Q: The target is a DUF3151 family protein from Actinomycetota, possibly a single domain of it.

Target sequence: MHLASRIASGDDGARRLAVGLAPRSSLVWWACGISTNDEVARYAAFRVGYHRGLDSLRANGWRGSGFVRWTHPGNLGFLRCLLGVQFAAGLLGEVDEQERCRLFLLQLDPSGVPVEEAARFGETFR

Starting minibinder: MREEFLKKMKKKLTPEQMEKLEKYSDEEIKLILKLAEGATDEDLANLTIFFIVTGYIDEFVKKFN

Structure prediction before any mutation:
Amino acid sequence: MHLASRIASGDDGARRLAVGLAPRSSLVWWACGISTNDEVARYAAFRVGYHRGLDSLRANGWRGSGFVRWTHPGNLGFLRCLLGVQFAAGLLGEVDEQERCRLFLLQLDPSGVPVEEAARFGETFR
Amino acid sequence: MREEFLKKMKKKLTPEQMEKLEKYSDEEIKLILKLAEGATDEDLANLTIFFIVTGYIDEFVKKFN
Repeated sequence: MHLASRIASGDDGARRLAVGLAPRSSLVWWACGISTNDEVARYAAFRVGYHRGLDSLRANGWRGSGFVRWTHPGNLGFLRCLLGVQFAAGLLGEVDEQERCRLFLLQLDPSGVPVEEAARFGETFR
Repeated sequence: MREEFLKKMKKKLTPEQMEKLEKYSDEEIKLILKLAEGATDEDLANLTIFFIVTGYIDEFVKKFN
């Protein structure tokens, strides 16, 4: 347990340094979540990036009902983090949160989640 | 695509970060560009800096190549 804890702390230190340079970047928080194997830590990283993206959307005039599409460059980090919350919640058994995220993603972009984006989570967390 | 990417990053990264980035392989740069496809230039720069600071580019190449 001590060795695994020290290794995780080293990895966590590098991720902390990286987010400290761009703490409002949803895409950096997504990269943090994708790069960790700890189920709770990646859920937390995706959750933070998701909320950073919500803050940015609302600051730019989004009022909760407009589309937020995968094809718009500014939305990538936010949508990736929301998809990450959906996936991580499912792995933790939070079925209600998983379903909420799934429906919210469809509300934001009725075209659905790009296949490559969804597949990336399957590759990452096997 | 390498020269264009490095030119763009030179405007956003510190000289120290650029020195590290210039040692990245074409494969590594292709992955960064693929992961940031459709993203803003600011997002591309921030993701690039994430890889430079963490050194995780090799792990990501293994996972996504």

A: All structures and binding effects here are computed from modelled interfaces, not measured.

Q: The first round is L47Y. Binder L47, in helix 4, rests against target L27. Is that mutation bad news for binding?

A: Yes, predicted binding suffers badly, so leucine stays. The variant has no reliable docked position. Tyrosine's bulk or its polar hydroxyl may suit this greasy spot poorly.

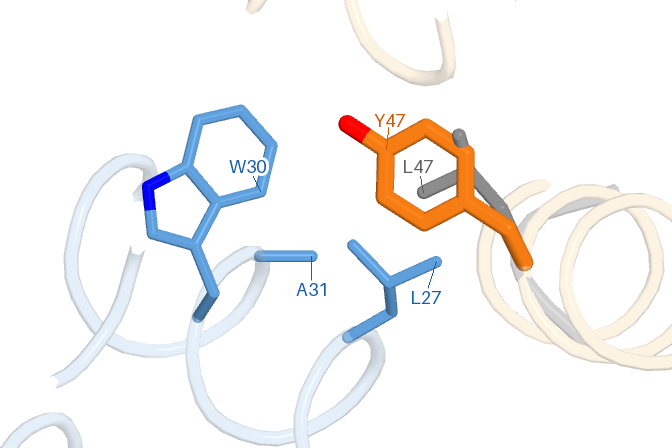
L47Y near target L27, W30 and A31, with the old side chain gray, the new one orange and target residues blue. These views use one predicted model apiece and draw its polar contacts as dashes; only those that persist from model to model count as bonds in the text.

Q: And L47I, at the same contact with target L27: good idea or bad idea?

A: Bad idea; predicted binding drops. Isoleucine still touches L27, but branching next to the backbone may give it a poorer fit.

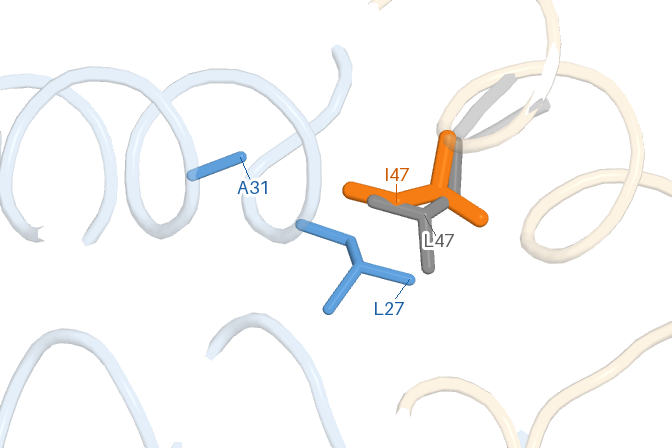
L47I beside target L27 and A31.

Q: Binder F60, in helix 5, lies against target I34 and S35. How would you classify F60M?

A: As affinity-reducing in the predictions. Methionine keeps I34 but loses S35, and binder N46 and L47 slip off target A22 and L27. A flat ring probably supports this interface better than a flexible chain.

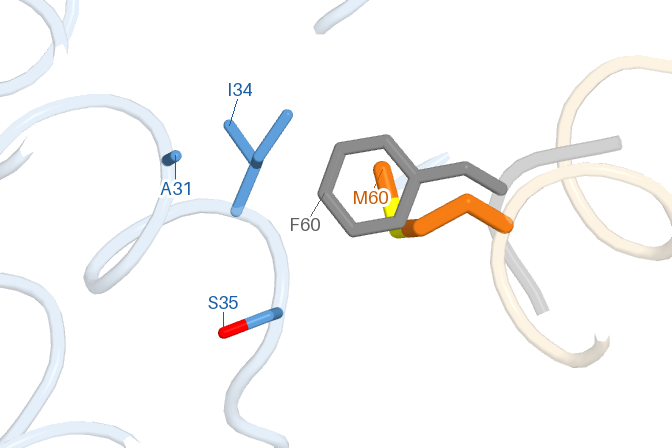
F60M with target A31, I34 and S35.

Q: Binder A39, in a loop, only grazes target P73 and L76. Does A39D compromise binding?

A: Yes, it is predicted to. Aspartate hydrogen-bonds to the backbone of target G74 and packs against L76, but binder K34 now sits near the like-charged target R120. That repulsion, or the cost of partly burying an acid, may outweigh the gains.

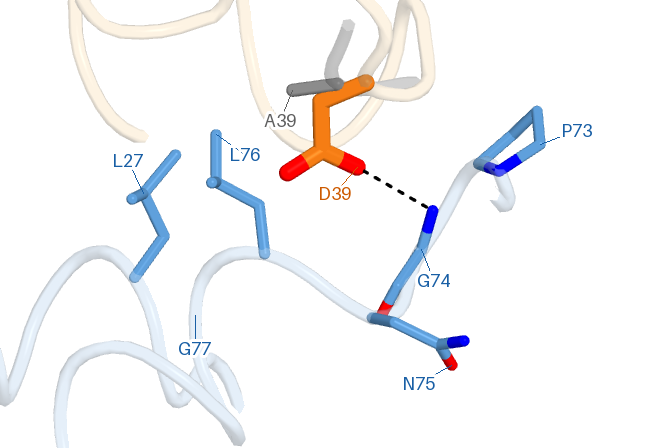
A39D among target P73, G74 and L76.

Q: Binder K63, in helix 5, hydrogen-bonds to the backbone of target I34. Would K63Y bind less well than the starting design?

A: No, it is expected to bind better, and it becomes the best design so far. Tyrosine packs against target L3 and T124 and hydrogen-bonds to T124 and the R120 backbone. A ring with a polar tip seems to suit this mixed surface. Binder D43 also gains a hydrogen bond to target S25.

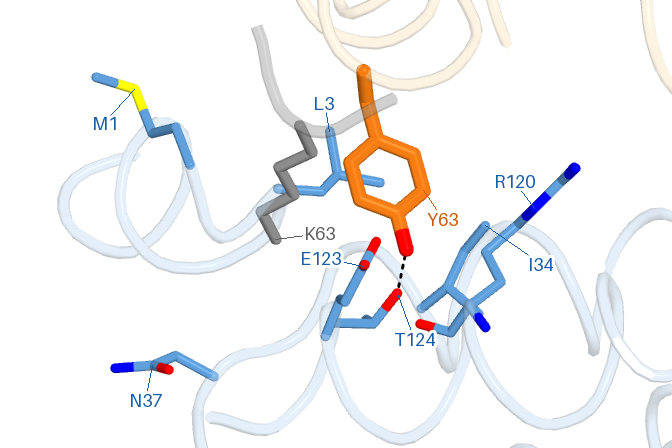
K63Y with target L3, I34, R120 and T124.

Q: Binder E37, in a loop, leans on target P73. Is E37Y bad news?

A: Yes, predicted binding suffers. Tyrosine leaves P73 and only brushes target L76, while binder Y63 loses its hydrogen bond to target T124. The ring apparently finds nothing to replace the proline contact.

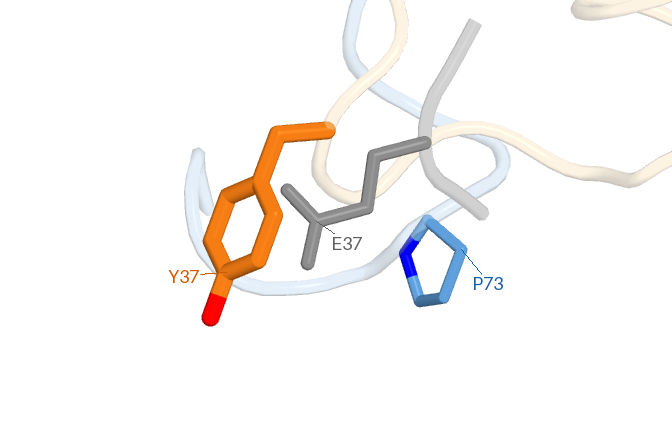
E37Y beside target P73.

Q: Binder V53, in helix 4, touches target L17 and A18. Is V53S a good idea or a bad one?

A: A bad one; predicted binding drops sharply. Serine keeps A18 but loses L17, and the hydrogen bonds from binder D43 to target S25 and from Y63 to target R120 disappear. Serine may simply be too short to cover L17.

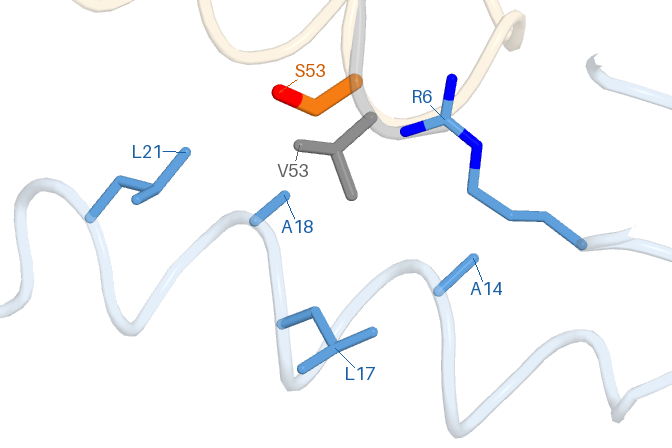
V53S near target A14, L17 and A18.

Q: Back to binder L47 and its contact with target L27. How does L47F classify?

A: As affinity-enhancing in the model, so it joins K63Y in the best design so far. Phenylalanine keeps L27 and also reaches target W30. Since a ring fits here, tyrosine's earlier trouble probably came from its hydroxyl, though that mutation was made before K63Y.

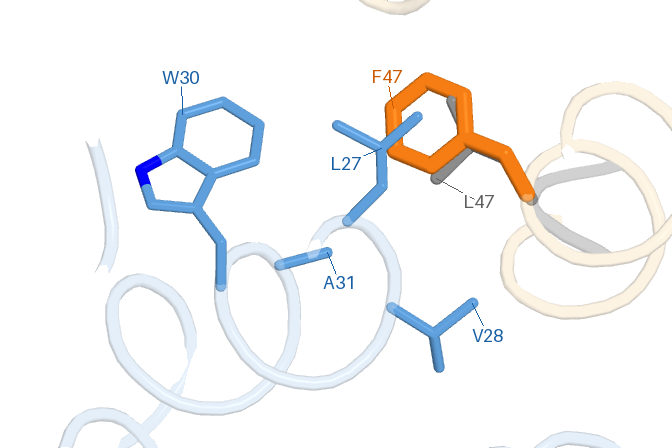
L47F with target L27, W30 and A31.

Q: Binder F64, in helix 5, packs against target W30, I34 and R120. Does F64M compromise binding?

A: Yes, predicted affinity falls. Methionine retains those neighbours and adds target L3, but binder Y63 loses its hydrogen bond to the R120 backbone. Touching more residues need not mean fitting better, and the rigid ring probably fills this space more snugly.

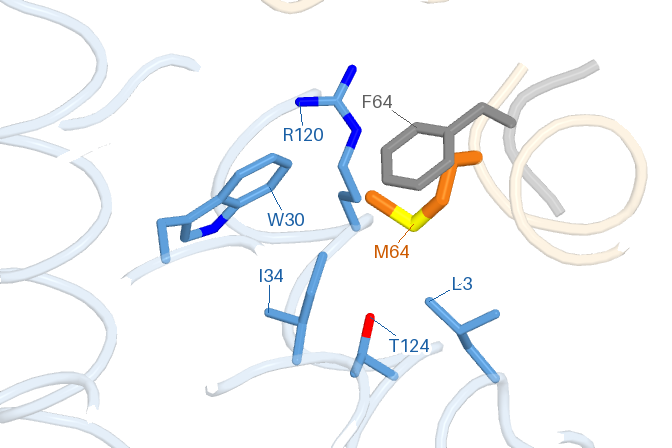
F64M among target L3, W30, I34 and R120.

Q: This round pairs L35W with V53E. Binder L35, in helix 3, touches target W30, and its backbone hydrogen-bonds to target R80. Binder V53 now touches target A14, L17 and A18. Would the pair bind less well than the best design so far?

A: No, it is predicted to bind better, and both mutations are carried forward. Tryptophan keeps leucine's contacts and packs against R80 and R120, plausibly because its broad ring suits arginine side chains. Glutamate touches only L17, which serine did not reach. Binder N46 and I49 also pick up target L21. Neither mutation appears alone, so the credit cannot be divided.

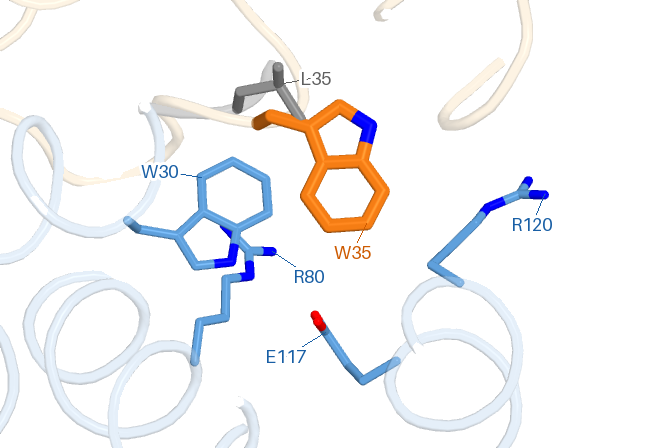
L35W with target W30, R80, E117 and R120.

Q: Binder F47 now contacts target L27, W30 and A31. Is F47I bad news?

A: Yes, predicted binding suffers greatly, and no dependable binding arrangement emerges. Isoleucine again does poorly here, probably because it cannot span the patch that the ring covers.

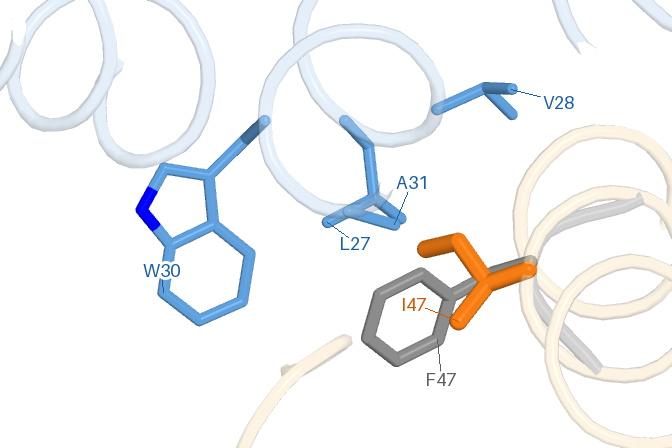
F47I laid onto the earlier design's pose, near target L27, W30 and A31.

Q: Binder F64 currently sits against target W30, I34, R120 and T124. F64I: good idea or bad idea?

A: Bad idea, with a large predicted drop. Isoleucine loses all that packing, leaving a hydrogen bond from its backbone to R120, and binder Y56 lets go of target I34. As with methionine, a hydrophobic chain seems a poor substitute for the ring.

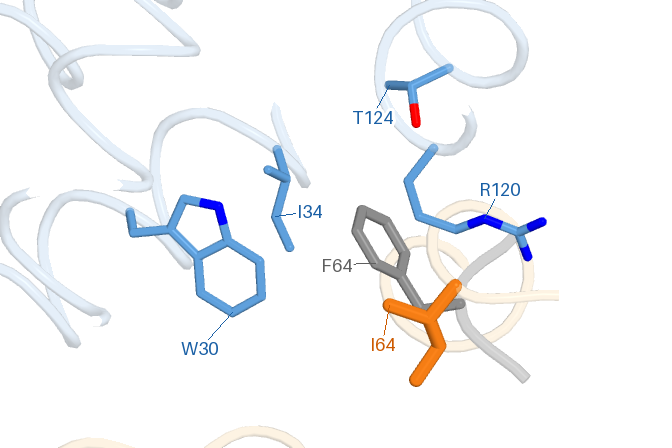
F64I with target W30, I34, R120 and T124.

Q: Binder E37 still rests on target P73. Where would you class E37D?

A: As strongly affinity-reducing, by prediction. Aspartate has the same charge and still touches P73, so the contacts do not explain the loss.

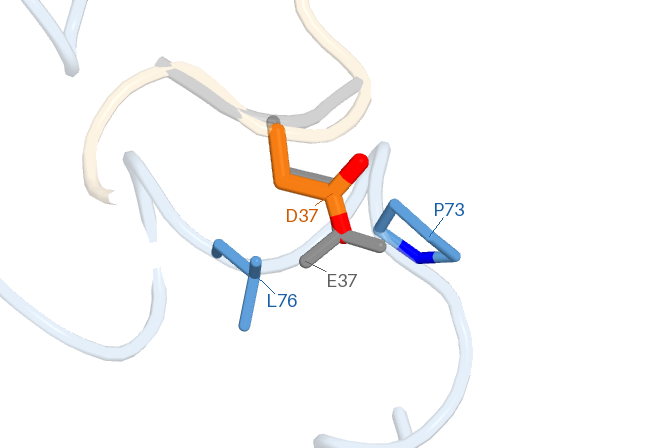
E37D near target P73 and L76.

Q: Next are Y56F and F60R together, both in helix 5. Binder Y56 packs against target I34 and S35 and hydrogen-bonds to the I34 backbone, while F60 touches target W30 and I34. Do they compromise binding?

A: Yes, severely in the predictions, and the variant cannot be placed on the target with confidence. The pair removes a hydrogen-bonding hydroxyl and puts a charge on a hydrophobic patch. Either could contribute.

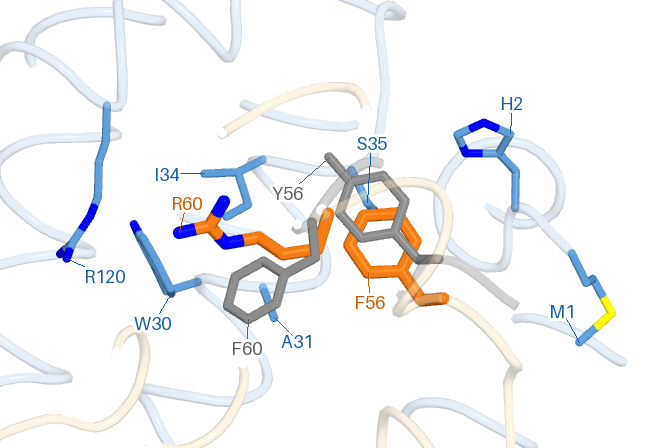
Y56F and F60R with target W30, I34 and S35.

Q: Another round combines I49Y and E59M. Binder I49, in helix 4, touches target L21, while E59, in helix 5, has no lasting target contact. Would this variant bind less well?

A: Yes, it is expected to bind much less well. Tyrosine still touches L21, and methionine finds no regular partner. The contacts offer no explanation, and neither mutation can be singled out.

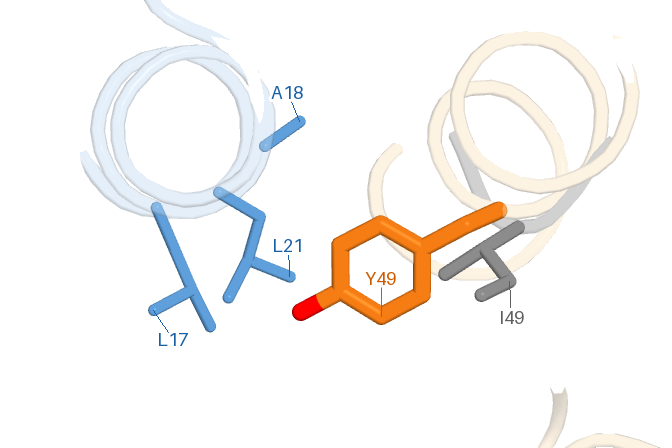
I49Y beside target L17, A18 and L21.

Q: Take Y56F alone, where the binder's tyrosine packs on target I34 and S35 and bonds to the I34 backbone. Is that bad news?

A: Yes, predicted binding suffers, so tyrosine stays. Phenylalanine preserves the packing but loses the hydrogen bond, suggesting that the hydroxyl matters. The drop is smaller than with the double mutation, so F60R probably did additional harm.

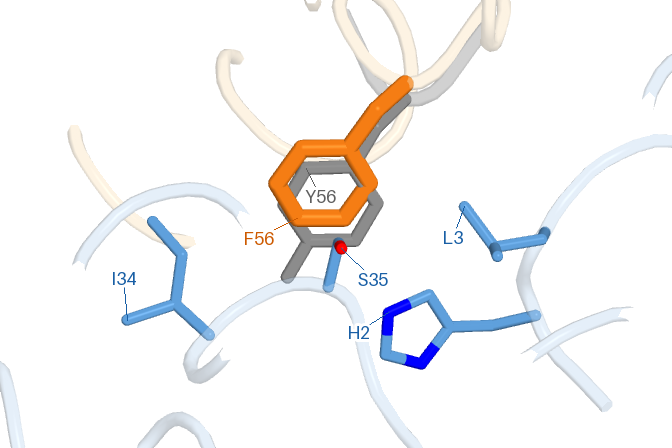
Y56F with target L3, I34 and S35.

Q: Which design comes out best overall?

A: The one carrying L35W, L47F, V53E and K63Y. Its modelled interface is confident, and it is predicted to bind far better than the starting design.

Final sequence: MREEFLKKMKKKLTPEQMEKLEKYSDEEIKLILKWAEGATDEDLANFTIFFIETGYIDEFVKYFN

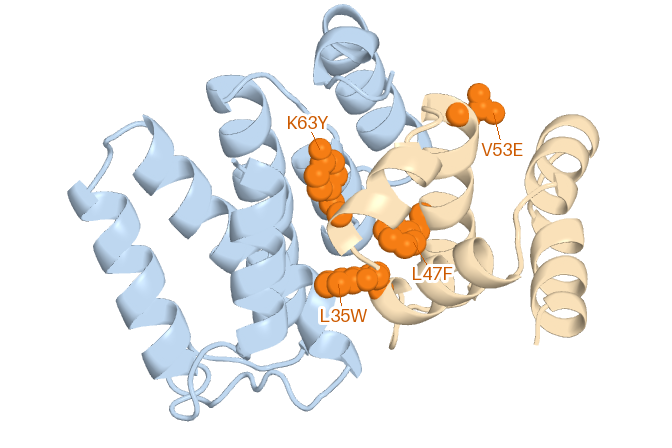
The final complex, with the target pale blue, the binder pale orange and the side chains that differ from the start as orange spheres.

Q: So what does this target want from a binder?

A: The predictions favor aromatic rings over the target's hydrophobic stretch of L27, W30, A31 and I34. That means phenylalanine at binder positions 47, 60 and 64, and tyrosine at 56, where the hydroxyl can reach the target backbone. Binder F50, never mutated, lies alongside on target A14, L17, A31, C32 and S35.

They also favor tyrosine over lysine at binder position 63, although its contacts do not persist in the final model. W35 against target W30, R80 and R120 and E53 against target L17 are supported only as a pair. At the edges, the predictions favor keeping binder E37 on target P73, and D43 supplies a modelled hydrogen bond to target S25.

On the binder, they argue against tyrosine or isoleucine at 47, methionine or arginine at 60, methionine or isoleucine at 64, serine at 53, aspartate at 39, and I49Y combined with E59M. Even conservative mutations such as E37D and Y56F lower predicted binding.